Tuning a minibinder against acetoacetate decarboxylase

The starting design is a helical minibinder of 67 residues, and the predictions give it no settled place on its target, an acetoacetate decarboxylase from Sordariomycetes fungi. Every structure and binding effect here is computed from modelled complexes, not measured.

The target sequence is: MLGFAYRVAVSQIRHLVPNVLELEDEPLMSTTVLDYGMSPVGAYKEFVHQVEVTYKNEKFMYSLILILDNEAAIFAGREQYGFPKVFGKADIQTTNGTRLVLANAQRPVGRTVFECEFIPDHRISSLPAAEKWGLNLRSIPQPCVGTSPAIQELIPTIMDWKFTEIWAGHGQITFPRRSAFDPWCGVDILRYEGSFFARGLAGELRCRGESFQV

The starting binder is: GILDEFRKIKEFYLEFLKNPETTQVEALLLYKPIADYMIDKDTSDEAYEIAEEMWQAYLKFVKERNS

Folding the sequences together gives this model.
Amino acid sequence: MLGFAYRVAVSQIRHLVPNVLELEDEPLMSTTVLDYGMSPVGAYKEFVHQVEVTYKNEKFMYSLILILDNEAAIFAGREQYGFPKVFGKADIQTTNGTRLVLANAQRPVGRTVFECEFIPDHRISSLPAAEKWGLNLRSIPQPCVGTSPAIQELIPTIMDWKFTEIWAGHGQITFPRRSAFDPWCGVDILRYEGSFFARGLAGELRCRGESFQV
Amino acid sequence: GILDEFRKIKEFYLEFLKNPETTQVEALLLYKPIADYMIDKDTSDEAYEIAEEMWQAYLKFVKERNS
Repeated sequence: MLGFAYRVAVSQIRHLVPNVLELEDEPLMSTTVLDYGMSPVGAYKEFVHQVEVTYKNEKFMYSLILILDNEAAIFAGREQYGFPKVFGKADIQTTNGTRLVLANAQRPVGRTVFECEFIPDHRISSLPAAEKWGLNLRSIPQPCVGTSPAIQELIPTIMDWKFTEIWAGHGQITFPRRSAFDPWCGVDILRYEGSFFARGLAGELRCRGESFQV
Repeated sequence: GILDEFRKIKEFYLEFLKNPETTQVEALLLYKPIADYMIDKDTSDEAYEIAEEMWQAYLKFVKERNS
């Protein structure tokens, strides 16, 4: 897992976030590339792009977009948890003979929308924001126009991670494309707040027993 | 062709934004799957112009609802 925490101007993110969710003037972003070597739906890699919001006096990491190439994970994540998962390719590479970690995301395959590089510096014992919940907007359209209400709800989720090692370090991210095709990408970074590389992943996805109707 | 489909989807989206009952959440959540469909099918300059028209209409809609 390779992740970056950084600040952006609210003017670049406000229109991408539901109005009911509060944003600071310089919201915290979290952009992560993961490699699930094993899962209930097989192995896959995933790009995760989130922004910190406040809802009902609690801070969450709101999901803007997720990119992956596992079809079962996309449909299950969208339908059950409201994850905004789309088809594409995510990749994370370590190289022999260097400490460099590289990651990218493509949407569609062949069209790069995210790139990053990371050089580990030192080990750390835990990630700073390990207990912060994610938040997804689950929306299920009506099967017939004008018949039943659409489902629109905010779903808190959290991953219970197990790491064997965590590295703090230095790196940078790039959004090489800015377009109406991907308005969720292409933010200007005001400042980085941290970057990390973690190994020995095991994770359990949990949700709360209730959601927020919106 | 595919661009003609995109133009029809654009017209539908623009009409959806004109509905006084349309919320910001609904407008954003409808734009997402349209953009996903378009990027998967055709990223030509013509397709980009269609997507740009819809996105600018959405931004105008949000601005008007926040005033």

Each step makes one or more swaps in the template, meaning the best design so far, and compares the variant with it. Swaps always refer to binder residues.

Q: Is the D42N variant predicted to be affinity-enhancing, affinity-reducing or neutral toward the target?

A: Affinity-reducing, by prediction. The swap turns an acidic loop residue into a neutral amide of similar size. Neither version docks convincingly, so no contact explains the drop, and the starting design stays the template.

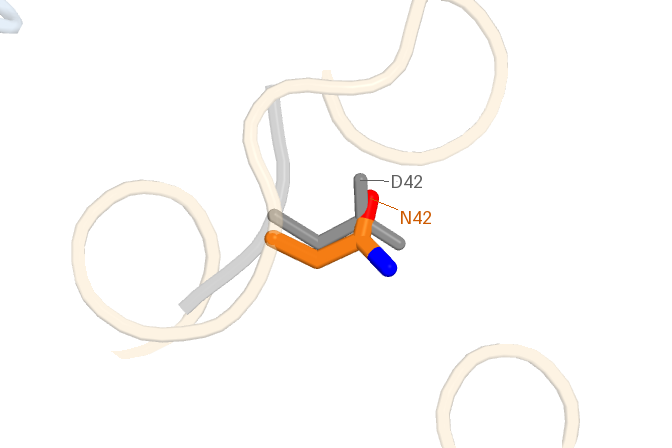
D42N with the old binder laid onto the new pose, the old side chain gray and the new orange; target residues, otherwise blue, are too distant to appear. Only one of the repeated predictions is pictured each time, with dashes for its possible hydrogen bonds; only those that persist from model to model count as bonds in the text.

Q: What is Y31F/T43P expected to do to the interaction with the target?

A: It loosens the modelled interaction. Y31F removes a hydroxyl from the second helix, and T43P puts a rigid proline in the loop that follows. The binder's placement remains uncertain, and neither swap can be blamed alone. Both are dropped.

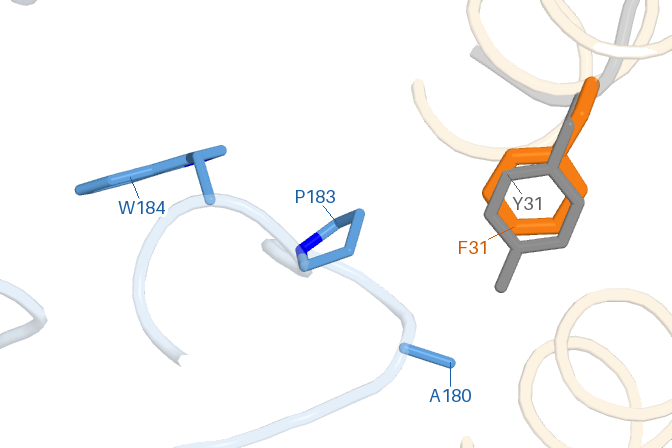
Y31F, drawn with target residues A180, P183 and W184.

Q: Would the A51D/E52W variant be predicted to bind less well than the template?

A: Yes, less well in the model. The third helix gains an acid in place of a small alanine and a bulky aromatic in place of a glutamate. With no dependable docking before or after, the cause stays open, and the template is unchanged.

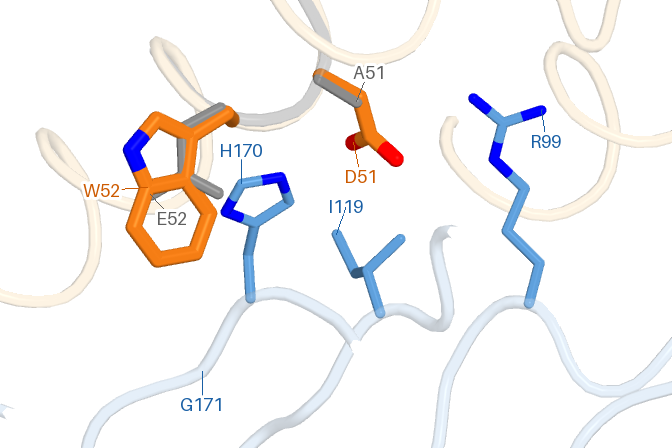
A51D/E52W with the old binder laid onto the new pose, beside target residues R99, I119, H170 and G171.

Q: Which is computed to bind more tightly, the L59G variant or the template?

A: The template, by prediction, so L59 stays. Glycine removes a hydrophobic side chain and tends to destabilize helices. That may harm the third helix, but there is still no trustworthy interface to inspect.

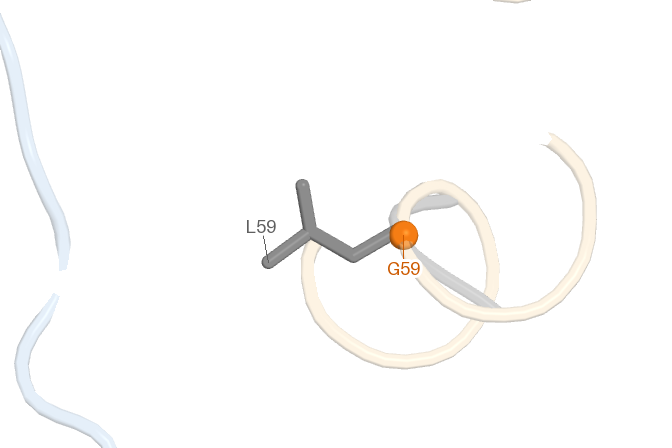
L59G with the old binder laid onto the new pose and no target residue near enough to draw.

Q: Would Y48E leave the predicted binding any different from the template's?

A: Yes, it is predicted to be far stronger. With tyrosine at this third-helix position the binder has no clear site, and with glutamate it settles into one. E48 forms a salt bridge with target R111, hydrogen-bonds to target S179 and rests against target F181. Glutamate plausibly suits this spot because its charged tip meets polar partners while its carbon stem lies against the ring. Y48E enters the template.

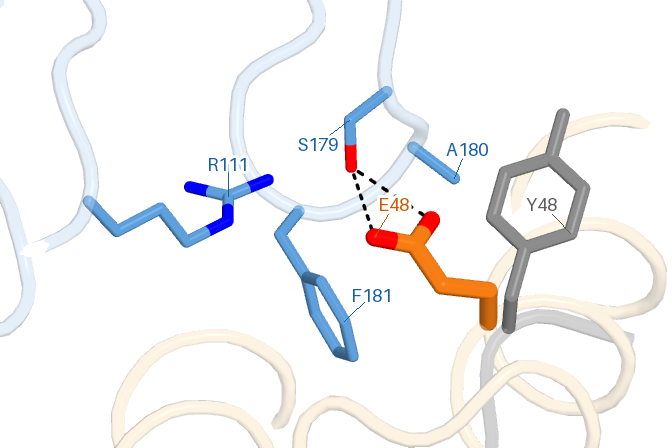
Y48E, drawn with target residues R111, S179, A180 and F181.

Q: Does the model class I39F as affinity-enhancing, affinity-reducing or neutral?

A: Strongly affinity-reducing, in the prediction. Binder I39, in the second helix, nestles against target R107, P108, R111 and F181. Phenylalanine touches the same residues, but neighbouring binder M38 loses its contact with F181. The larger ring may crowd a snug site and push its neighbour away. I39 stays.

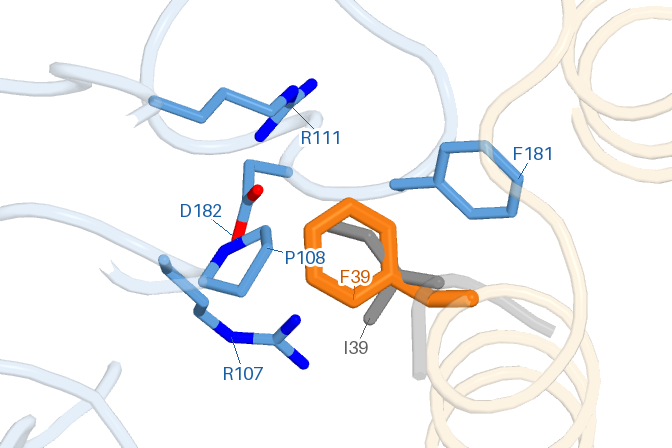
I39F among target residues R107, P108, R111, F181 and D182.

Q: What does L59S do to the modelled interaction?

A: Nothing notable; the predicted interaction holds. Binder L59 leans on target H15, which the shorter serine only grazes. Meanwhile binder N66 gains a hydrogen bond to target N19, perhaps offsetting the lost packing. With no clear gain, the template keeps L59.

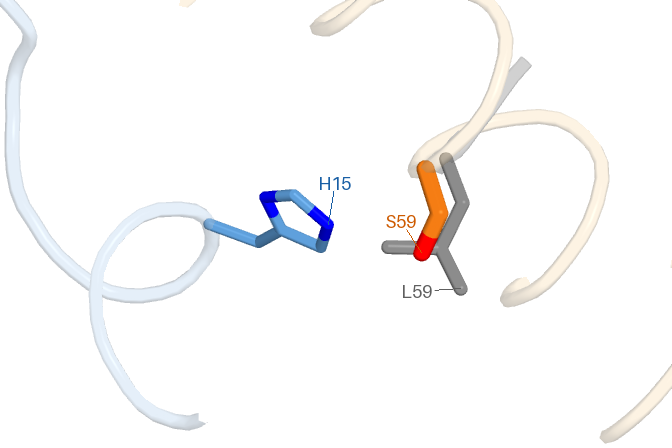
L59S beside target residue H15.

Q: Would the M38I variant be expected to bind less well than the template?

A: Yes, it is predicted to bind less well. Both side chains reach target F181 from the second helix, but other contacts shift. Binder T43 gains packing with target P108, and binder E52 with target A180, while binder I39 leaves target R107 and binder E48 loses its salt bridge to target R111. Branched isoleucine may seat the helix differently from flexible methionine. M38 stays.

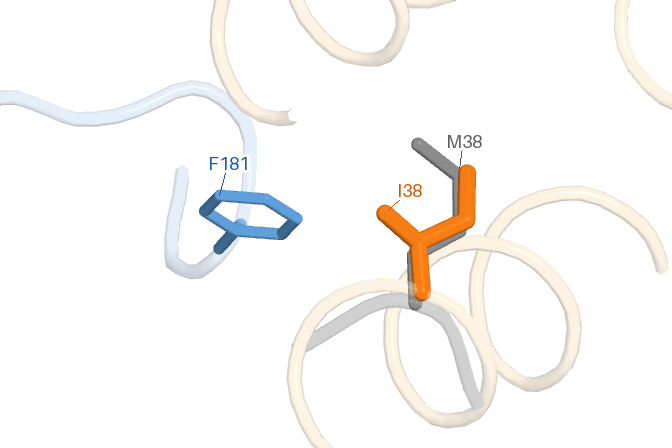
M38I beside target residue F181.

Q: Between the A35V variant and the template, which has the tighter predicted binding?

A: The A35V variant, as modelled. Alanine at this second-helix position scarcely reaches target F181, whereas valine sits against it, probably filling a small gap. Binder T43 also gains contact with target P108 and F181, although binder I39 gives up target R111. A35V joins Y48E in the template.

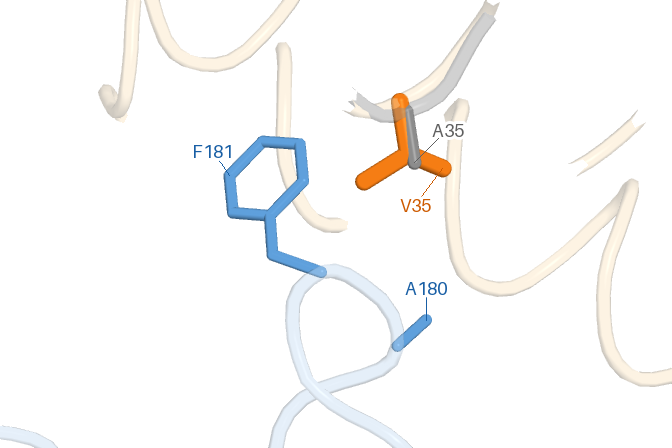
A35V, drawn with target residues A180 and F181.

Q: Would E26R/I39E change how strongly the binder is predicted to hold the target?

A: Yes, predicted binding is far weaker. In the template, binder E26 only brushes target T147, while binder I39 lies against target R107, P108 and F181. After these second-helix swaps the binder no longer docks reliably. Placing a charge against proline and phenylalanine is a likely cost, but the charge reversal at 26 could contribute too. Neither swap is kept.

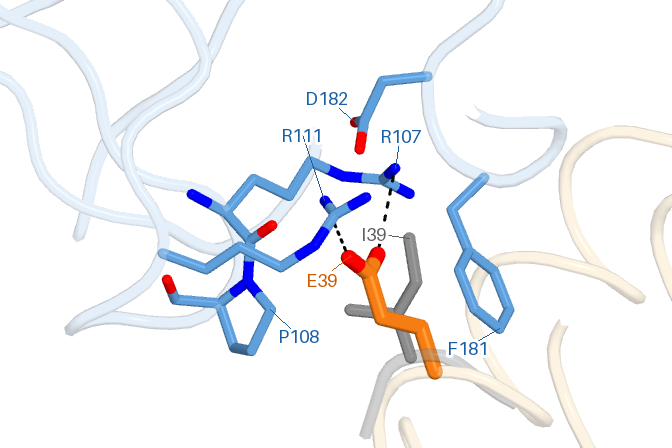
I39E among target residues R107, P108, R111, F181 and D182.

Q: Is V35L computed to enhance affinity, reduce it or leave it alone?

A: It sharply reduces predicted affinity. Leucine meets target F181 just as valine does, so the contacts alone do not explain the fall. Taken with alanine, the result suggests a narrow size window: alanine too small, leucine too long, and valine a close fit. V35 stays.

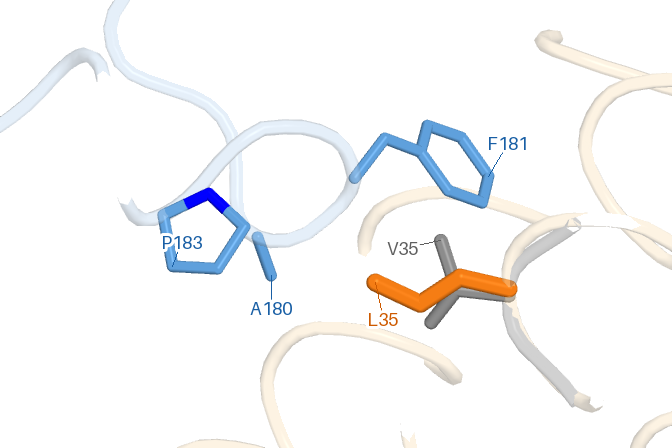
V35L, drawn with target residues A180, F181 and P183.

Q: What is L29E/E52D predicted to do to the interaction?

A: It tightens the modelled interaction. Position 29, in the second helix, touches target L137 as either leucine or glutamate, and position 52, in the third, only skims target A180 with either acid. The gains appear elsewhere, as binder V25 meets target Q152 and binder E26 meets target P149. The start of the second helix may settle closer, though neither swap can be credited alone. Both enter the template.

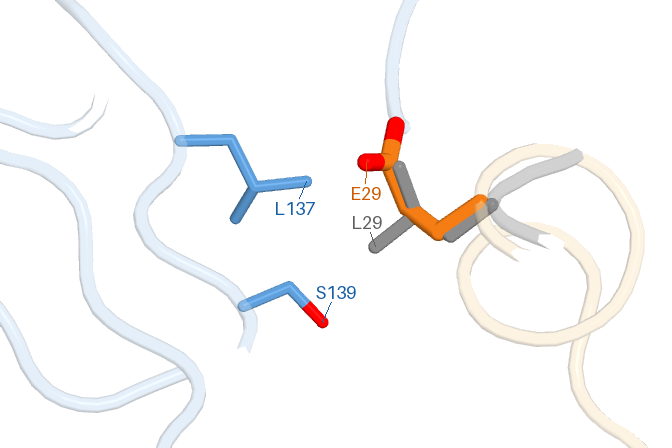
L29E beside target residues L137 and S139.

Q: Would the E29K variant bind less well than the template in the model?

A: Yes, it is predicted to bind far less well. Lysine keeps the contact with target L137 and adds one with target S139, so lost packing is no explanation. Since leucine and glutamate are both accommodated here, a positive charge may be unwelcome, although no contact shows a repulsion. E29 stays.

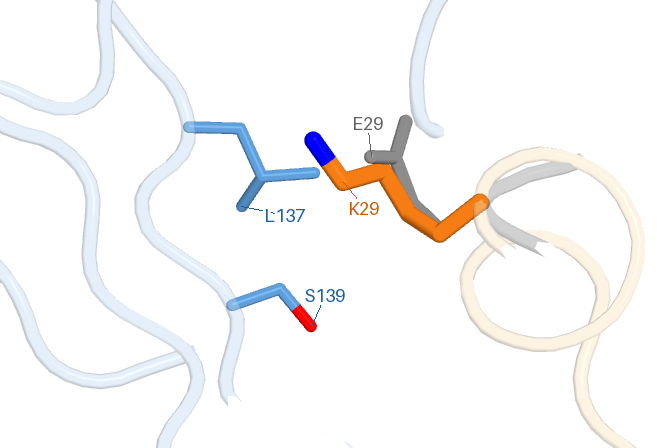
E29K beside target residues L137 and S139.

Q: Which is expected to hold the target more tightly, the E48F variant or the template?

A: The template has the tighter predicted hold. Phenylalanine still touches target S179 and F181, but cannot make glutamate's hydrogen bond to S179 or its salt bridge to target R111. Binder T43 also loses contact with R111. Glutamate outdoes both aromatics tried here, which suggests that packing alone cannot replace its polar interactions. E48 stays.

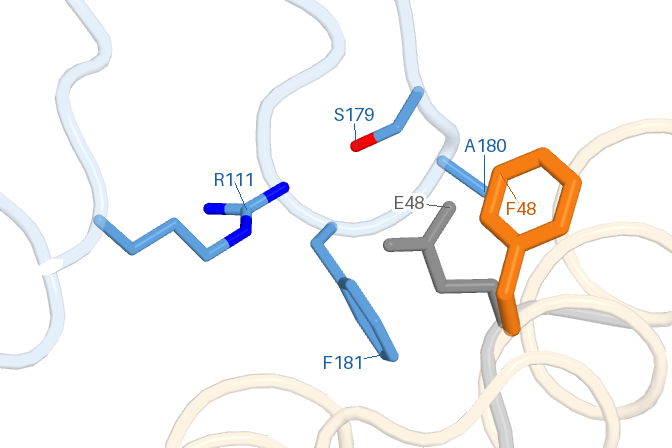
E48F, drawn with target residues R111, S179, A180 and F181.

Q: Would T43V make any difference to predicted binding?

A: No, essentially none in the model. Valine has nearly the shape of threonine and keeps this loop position against target P108, R111 and F181, so the hydroxyl seems dispensable. Yet binder V35 loses its contact with F181, and binder E48 its salt bridge to R111. Why those losses cost so little is unclear, a warning against resting an explanation on one contact. The template keeps T43.

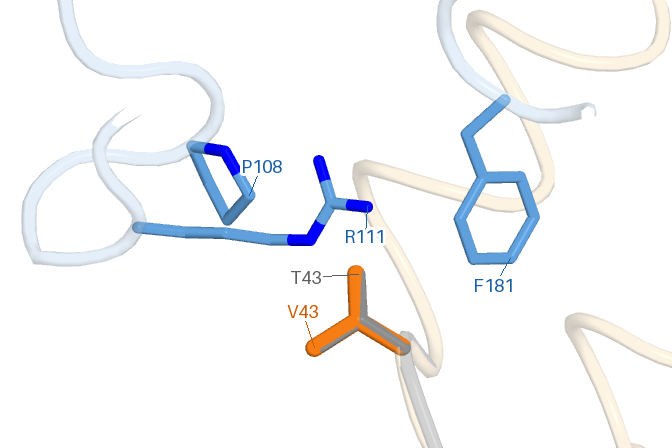
T43V among target residues P108, R111 and F181.

Q: Is the D36L variant predicted to be affinity-enhancing, affinity-reducing or neutral?

A: Affinity-reducing, by a large predicted margin. Binder D36, in the second helix, forms a salt bridge with target R107, which leucine trades for contact with target V86. Farther along the helix, binder Q24, V25 and E26 lose their packing with target P18, Q152 and P149, respectively. The charge pair may help position the whole helix. D36 stays.

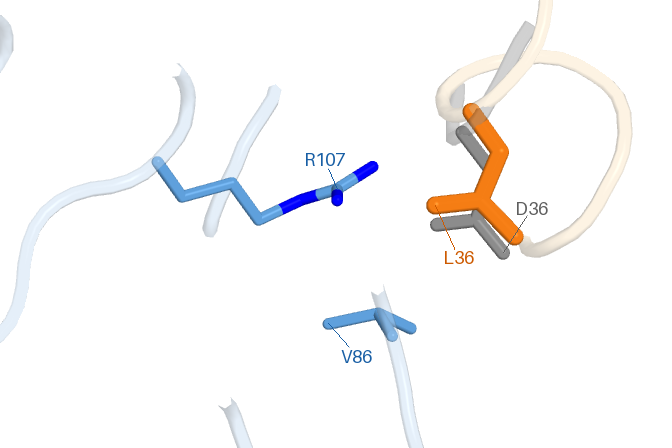
D36L, drawn with target residues V86 and R107.

The best design overall carries L29E/A35V/Y48E/E52D. It docks convincingly and is predicted to bind far better than the starting design.

Its sequence is: GILDEFRKIKEFYLEFLKNPETTQVEALELYKPIVDYMIDKDTSDEAEEIADEMWQAYLKFVKERNS

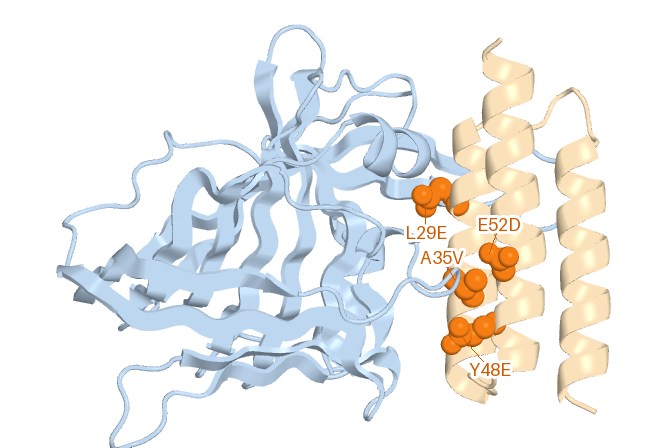
The whole final complex, with the target pale blue, the binder pale orange and the side chains of L29E/A35V/Y48E/E52D as orange spheres.

The predictions favor a binder that surrounds target F181 with closely fitted side chains, here V35, M38, I39, T43, E48 and A51. Shape appears to matter as much as hydrophobicity, with valine preferred at 35, methionine at 38 and isoleucine at 39, while threonine or valine serves at 43. Beside this cluster they favor acids facing the target's arginines: binder D36 with R107, and binder E48 with R111 and nearby S179.

The modelled interface extends over target H15 to N19, which binder Q24, V25, L28, W55, Y58 and L59 cover with packing and hydrogen bonds to the backbone. Binder Y31 also bonds to the backbone of target A180. Of these binder positions only 59 is varied in a well-docked design, and it tolerates serine. Glutamate at 29 and aspartate at 52 are favored as a pair.

The predictions argue against extra bulk at binder positions 35 and 39, isoleucine at 38, lysine at 29, and hydrophobic or aromatic replacements for the acids at 36 and 48. A charge at 39 is also suspect, though it is tried only alongside another swap.